# Fitting a minibinder to a helix of the Likavirus terminase small subunit

How can a small protein grip a surface where charged and oily side chains lie side by side? This site on the terminase small subunit of Likavirus is mostly helical, with arginines and a lysine set among isoleucine, tryptophan and valine. Covering hydrocarbon generally favors binding, but stripping water from a charge is costly unless a polar partner takes its place.

Target sequence: MSELNETTPKTTTRKRTPRKAPAPKPEPTGYQSELLALIDQVNEQAIRDIHDQNRRHYAIRAESWAKVGPSLSGSIMTNASLVLAQHDPAEMRKHLLNLAAVALAKVEEIDGASK

Starting binder, 71 residues: SEMELLREGIRQLKEVLERVDGMTPEVRELLEDFLESAEKQERSGEPFSEEFRYRFDTVMEIVQYYREQLQ

In silico complex, binder last:
Amino acid sequence: MSELNETTPKTTTRKRTPRKAPAPKPEPTGYQSELLALIDQVNEQAIRDIHDQNRRHYAIRAESWAKVGPSLSGSIMTNASLVLAQHDPAEMRKHLLNLAAVALAKVEEIDGASK
Amino acid sequence: SEMELLREGIRQLKEVLERVDGMTPEVRELLEDFLESAEKQERSGEPFSEEFRYRFDTVMEIVQYYREQLQ
């Protein structure tokens, strides 16, 4: 019984509609819709927290390796870690270019040594 | 186990600090500060916090880099 749902002009509480309308699939009602939105928000926050923790890890790694200095290993590990610490594509691009420059410099050194 | 890894890490860290020349003062300070923290962690017997685990992993990468230079 009790379905008198479509009543008010602006949401005080009420609504309710019985039938005859074309048979589209039912949409979630108020509490169901609100619950689904909350579940989506919790899931999105959990994903963001995991990504933020990974970025903090790589930021610590970059800071530590930078203290080793500009050896091949120091430069590779520092720049690779900075790439993985970034969420901003422009900053990531900058660190990727630095990493590529380190790689090319080493290749040139190897090529010069082999003559 | 975590504790076995920590004890071996401390041993390797001490070896590197004693035998490696050429560290920047900054990385030497990093390794010395971590050694103090690692020895406190070992005495406490507490499980690793997430922050300590990240520091431990990074420091051991750097220790391995220097250990390879001791050949």

None of these binders was made or tested, so structures and binding effects alike are predictions. A script chose the substitutions, applying each set to the template, meaning the best design up to that point. Target residues are always labelled as such, and all others belong to the binder.

## Mutant 1: L30M, T58R, Y66W

L30 in helix 2 rested on target S64. In helix 3, T58 lay against target R61, and Y66 grazed target V68. With all three replaced, the mutant was predicted to bind far more loosely than the template. No reliable binding geometry emerged, possibly because the new arginine repelled target R61.

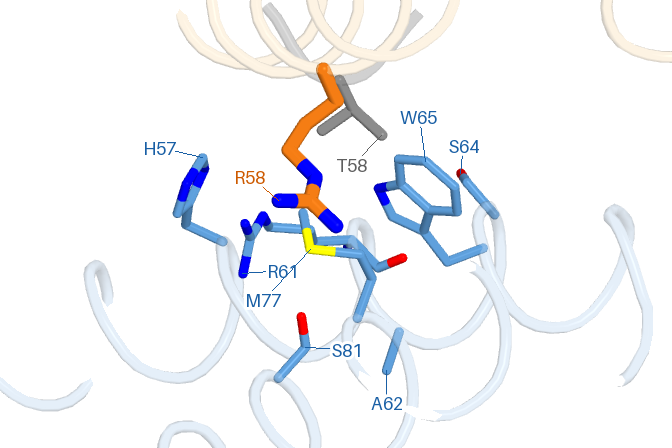
T58R near target H57, R61, S64 and W65, with the old side chain gray, the new one orange and target residues blue. These views use one predicted model apiece and draw its polar contacts as dashes; some don't hold up in repeat predictions, and the text doesn't count them.

## Mutant 2: T24Y, E61W, Y66M

Loop residue T24 hydrogen-bonded to the backbone of target K67, and Y66 skimmed target V68. E61 in helix 3 formed a salt bridge with target R61 while touching and hydrogen-bonding to target W65. I read the prediction as a large loss for binding. The complex was uncertain, perhaps because tryptophan could not replace glutamate's charge pairing.

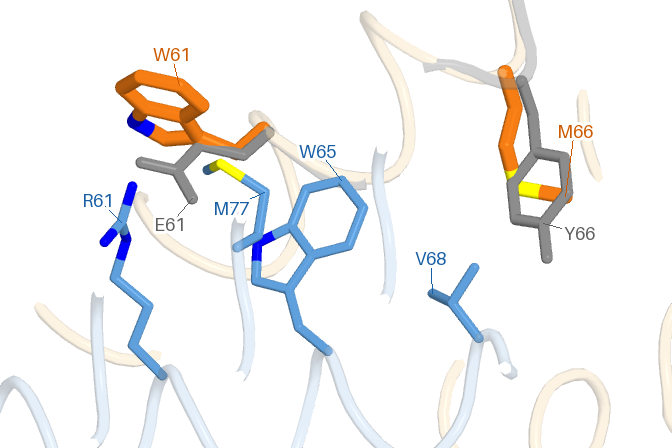
E61W and Y66M with target R61, W65, V68 and M77.

## Mutant 3: T24V, L30Y, I62V

T24 bonded to the target K67 backbone, L30 met target S64, and I62 in helix 3 nestled against target S64, W65 and V68. The computed effect on binding was strongly detrimental. The binder could not be placed with confidence. Tyrosine may have crowded one spot while valine underfilled another.

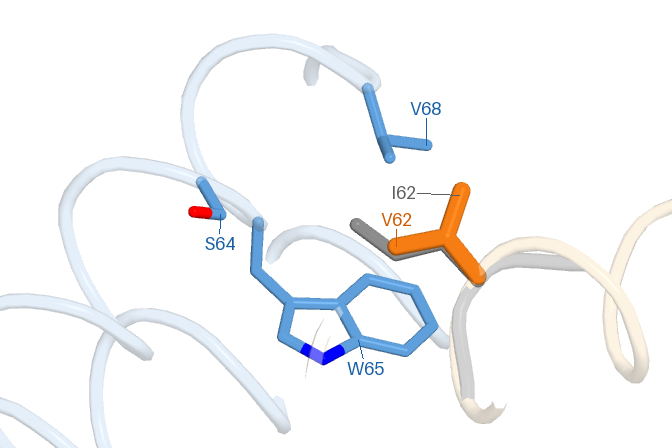
I62V with target S64, W65 and V68.

## Mutant 4: E42R, E50K, Q64E

E50 in helix 3 touched and hydrogen-bonded to target Q53, whereas E42 (helix 2) and Q64 (helix 3) had no lasting target contact. These substitutions gave a tighter predicted binder, which became the template. K50 still touched target Q53 but lost the hydrogen bond, and the other two stayed out of steady contact, so the contacts did not explain the gain.

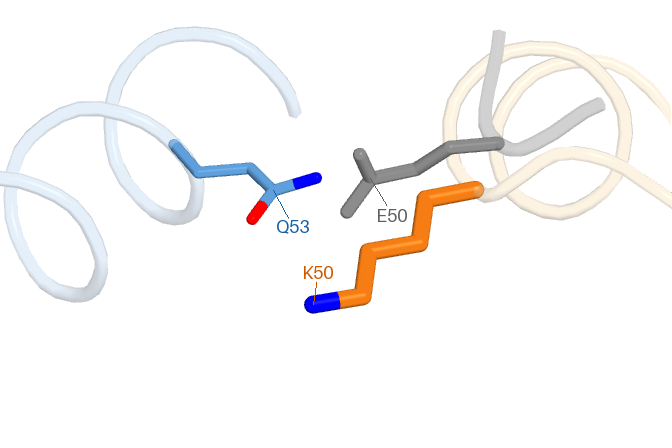
E50K with target Q53.

## Mutant 5: E61D, I62L, Y65L

E61 paired with target R61, and I62 covered target S64, W65 and V68. Y65, further along helix 3, lay against target W65, V68 and S73 and hydrogen-bonded to target S71. To my eye, this was a heavy loss for predicted binding. No dependable complex formed in the model. Charge at 61 and oiliness at 62 were preserved, suggesting that reach, shape or the tyrosine ring mattered.

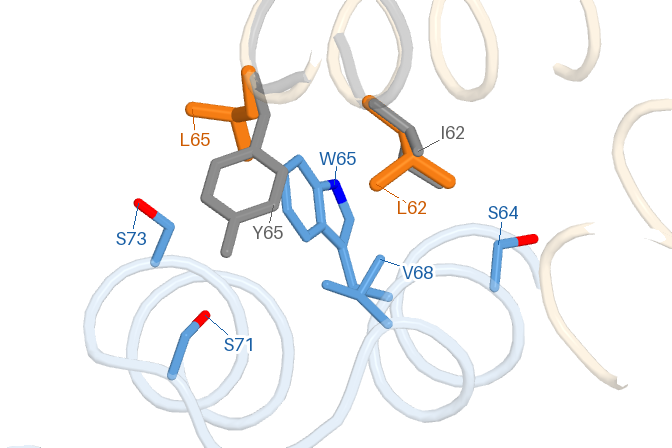
Y65L and I62L with target S64, W65, V68, S71 and S73.

## Mutant 6: V27T, Y54F, I62M

V27 in helix 2 contacted target K67 and V68, Y54 in helix 3 met target Q53 and H57, and I62 sat against target S64, W65 and V68. The modelled effect on binding was detrimental. T27 hydrogen-bonded to the backbone of target K67 and V68, and L30 reached target K67. However, F54 lost target Q53 and M62 lost target V68, which may have outweighed those additions.

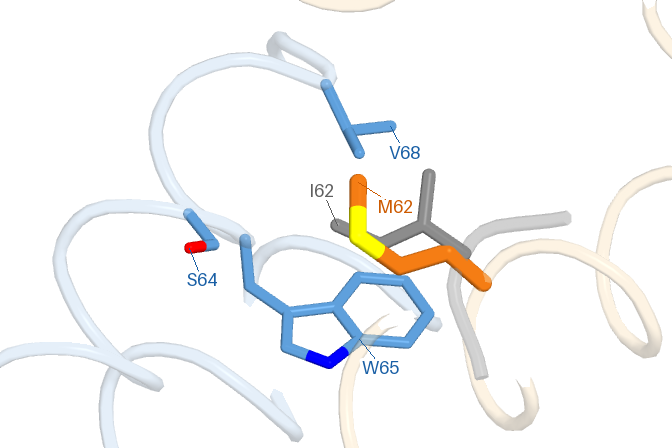
I62M with target S64, W65 and V68.

## Mutant 7: L30V, E51D, Y65A

L30 leaned on target S64, E51 in helix 3 brushed target R56 and I60, and Y65 engaged target W65, V68, S71 and S73. The resulting binder was expected to hold far more weakly than the template. Its position was unresolved. All three side chains became shorter, and removing the ring plausibly cost the most contact surface.

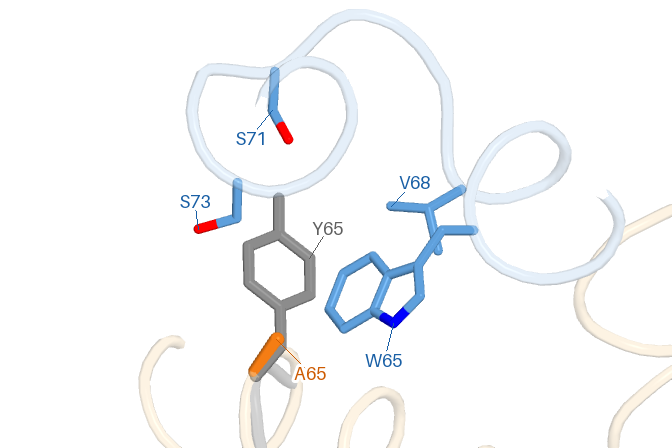
Y65A with target W65, V68, S71 and S73.

## Mutant 8: E26D, K50N, R55K

E26 in helix 2 lay against target K67 and K50 against target Q53, while R55 in helix 3 had no steady partner. I saw a gain for predicted binding, and this mutant became the template. D26 kept its contact, N50 only grazed target Q53, and K55 brushed target I60 and S64. The benefit may have been indirect, since L30 now reached target K67 and Y54 hydrogen-bonded to target Q53.

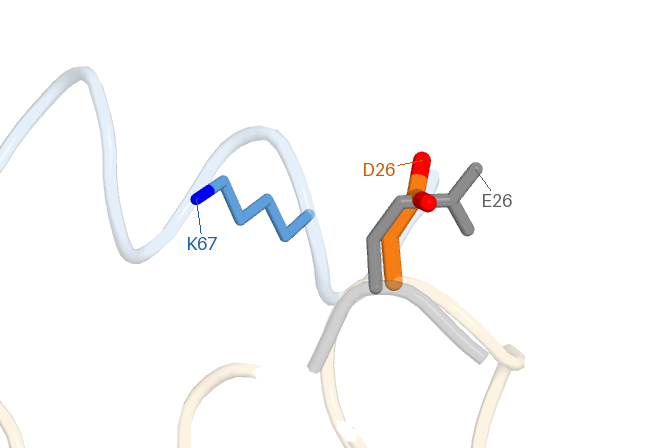
E26D with target K67.

## Mutant 9: D26G, E61A, Y65G

D26 touched target K67, E61 held target R61 and W65, and Y65 spanned target W65, V68, S71 and S73. The predicted effect on binding was severely detrimental. No credible arrangement was found. Besides stripping away contacting side chains, the substitutions put two glycines into helices, which may have loosened the fold.

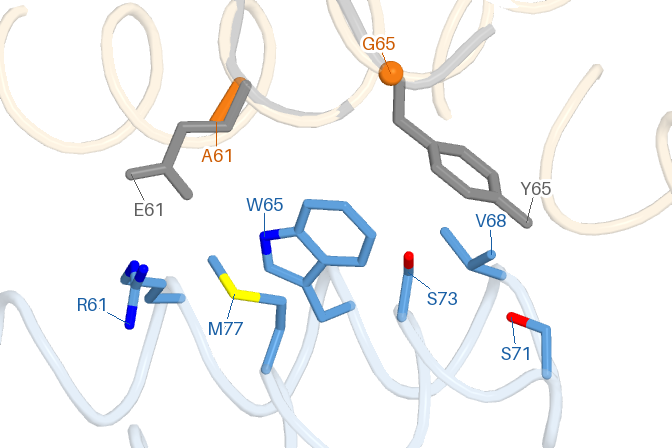
E61A and Y65G with target R61, W65, V68, S71, S73 and M77.

## Mutant 10: T24V, L30H, I62W

T24 bonded to the target K67 backbone, L30 met target S64 and K67, and I62 fitted against target S64, W65 and V68. This combination produced a much looser predicted binder, with no trustworthy placement. Tryptophan was perhaps too bulky for isoleucine's space, or histidine too polar for leucine's.

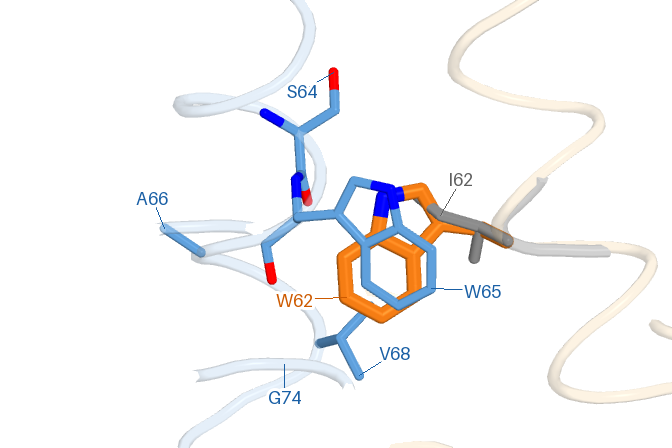
I62W with target S64, W65, A66, V68 and G74.

## Mutant 11: D26Q, K55M, T58K

D26 rested on target K67, K55 skimmed target I60 and S64, and T58 adjoined target R61. I took the computed result as a major loss for binding. The interface was left undefined. As in mutant 1, a long, positive side chain beside target R61 was a likely culprit, though neither mutant isolated it.

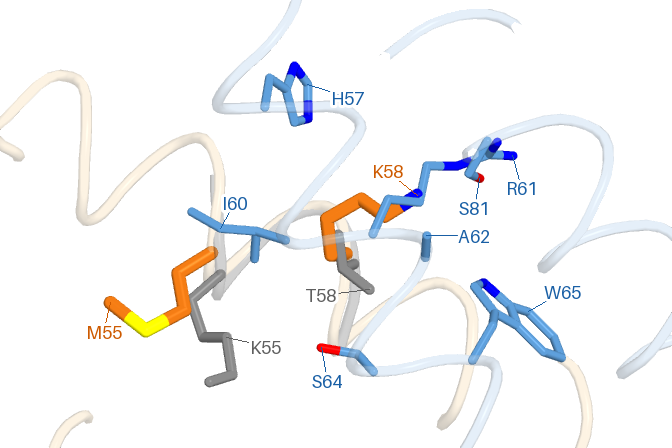
K55M and T58K with target H57, I60, R61, S64 and W65.

## Mutant 12: V27E, L30F, E61R

V27 contacted target K67 and V68, L30 touched target S64 and K67, and E61 engaged target R61 and W65. The effect on modelled binding was sharply unfavorable, and the binder found no clear seat. Reversing the charge at 61 probably turned attraction into repulsion, and E27 may have suffered beside oily target V68.

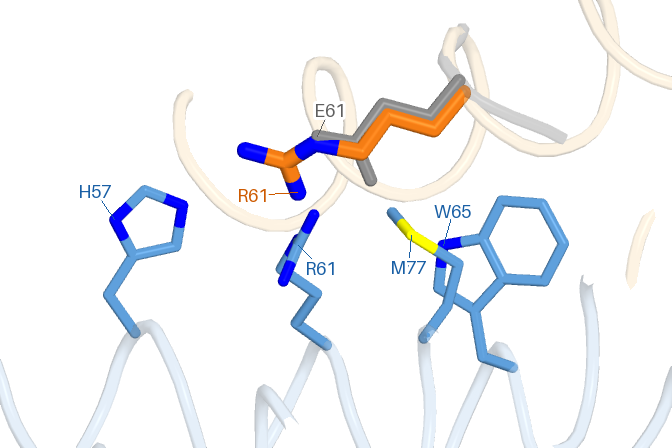
E61R with target H57, R61, W65 and M77.

## Mutant 13: V27A, T58S

V27 lay against target K67 and V68, and T58 against target R61. With both trimmed, the binder was predicted to hold more tightly and became the template. A27 made a backbone-to-backbone hydrogen bond with target K67, S58 retained target R61, and K55 settled onto target I60. Removing branched side chains may have let the backbones approach more closely.

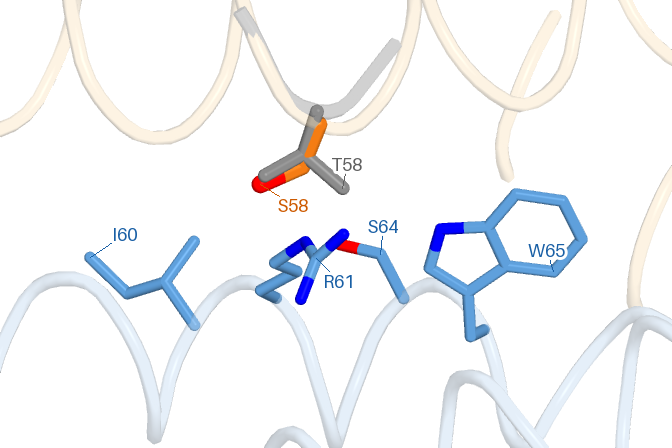
T58S with target I60, R61, S64 and W65.

## Mutant 14: Y54F, K55E, I62V

Y54 hydrogen-bonded to target Q53 and covered target H57 and I60. K55 also touched target I60, while I62 met target S64, W65 and V68. As I read it, predicted binding suffered a large loss. No convincing complex appeared. Losing the hydroxyl at 54 or a methyl group at 62 could have contributed, as could the charge reversal.

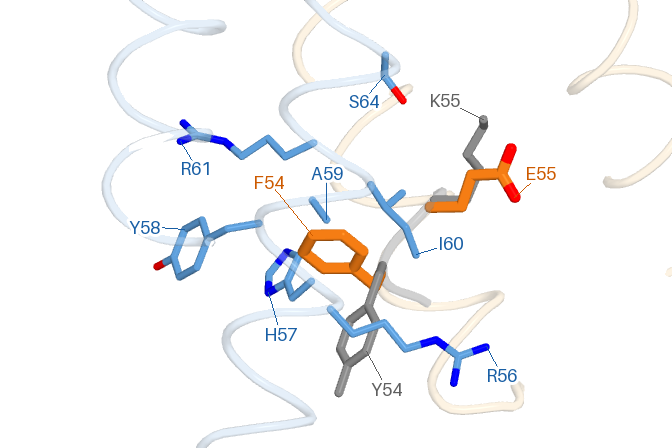
Y54F and K55E with target R56, H57, I60, R61 and S64.

## Mutant 15: E51N, Y65T

E51 by now formed a salt bridge with target R56, and Y65 still engaged target W65, V68, S71 and S73. The expected effect on binding was strongly detrimental. The binder shifted, and neither new residue kept a steady target contact, suggesting that one or both originals had anchored helix 3.

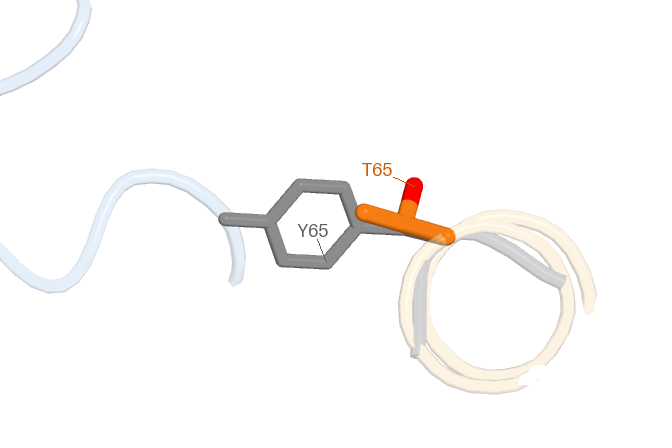
Y65T, with no target residue near enough to be drawn.

## Mutant 16: D26Y, E61V

D26 touched target K67, and E61 bonded to target R61 and W65. This pair yielded a far weaker predicted binder than the template. Its docking was uncertain. Two negative charges had been removed opposite basic target residues, and valine's inability to make glutamate's polar bonds was a plausible cause.

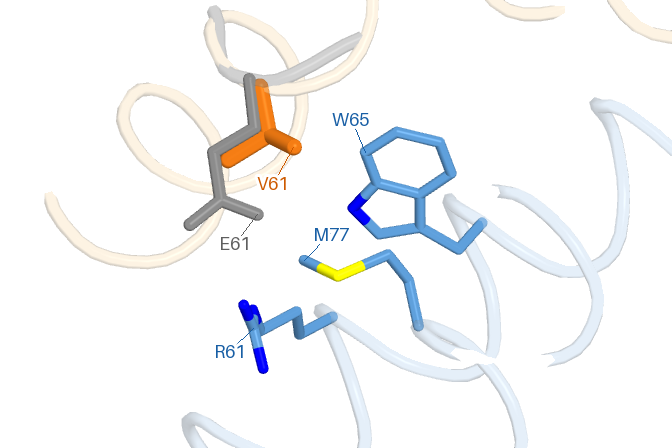
E61V with target R61, W65 and M77.

## Mutant 17: T24P, D26E

T24 hydrogen-bonded to the backbone of target K67, a residue that D26 also touched. I judged this a non-event for predicted binding, and the template stayed. P24 only brushed target K67 and V68, while E26 maintained the contact with target K67. The loop's hydrogen bond therefore seemed dispensable, at least in this pairing.

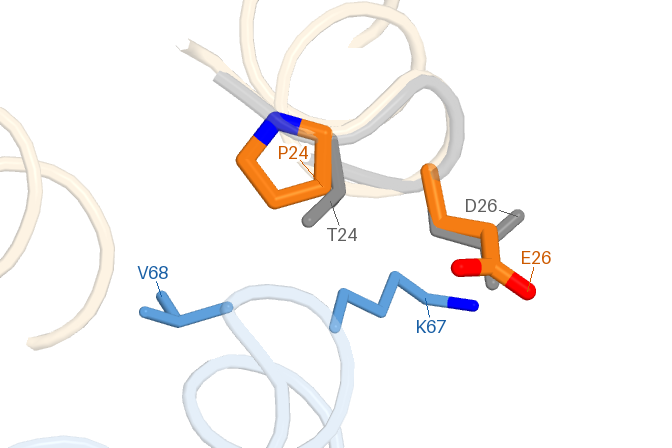
T24P and D26E with target K67 and V68.

## Mutant 18: T24S, K55F, I62E

T24 bonded to the target K67 backbone, K55 rested on target I60, and I62 covered target S64, W65 and V68. The computed effect on binding was very unfavorable. No binding mode could be trusted. Burying glutamate against tryptophan and valine would probably have been costly.

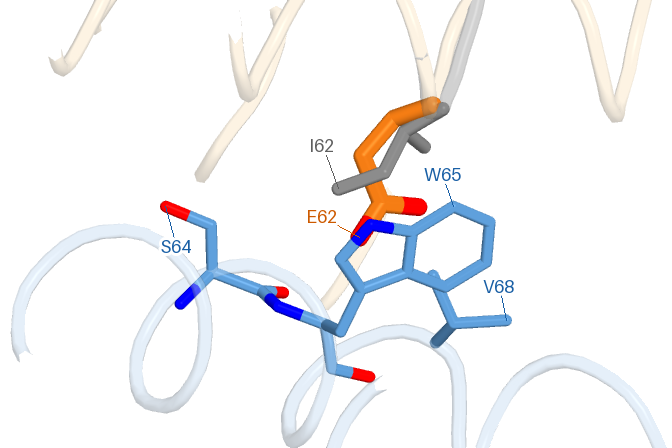
I62E with target S64, W65 and V68.

## The resulting design

Mutant 13 was the best overall and was predicted to bind far better than the starting binder. It carried E26D, V27A, E42R, E50N, R55K, T58S and Q64E.

Final sequence: SEMELLREGIRQLKEVLERVDGMTPDARELLEDFLESAEKQRRSGEPFSNEFRYKFDSVMEIVEYYREQLQ

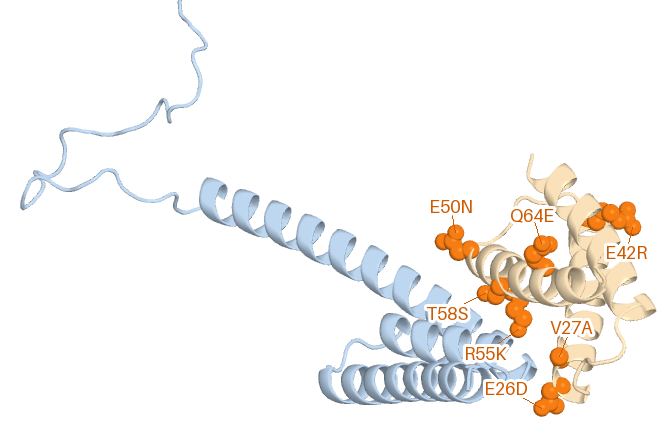
The final complex, with the target pale blue, the binder pale orange and side chains that differ from the start as orange spheres.

## What this target wants

Substitutions always came in groups, so single-position preferences remained inferences. The predictions favored an interface carried mainly by helix 3: glutamate at 61 for target R61 and W65, isoleucine at 62 against target S64, W65 and V68, and tyrosine at 65 to cover target W65 and V68 and bond to target S71. Further along the site, they favored glutamate at 51 for target R56, tyrosine at 54 for target Q53, H57 and I60, and lysine at 55 against target I60.

Around target K67, the favored arrangement was an acidic residue at 26, a small one at 27 and leucine at 30, with some latitude at 24. Position 58 did best when small and neutral. The predictions argued against positive charge at 58 or 61, aromatic bulk at 30, and replacing E61, I62 or Y65, even where the replacement was a close chemical relative.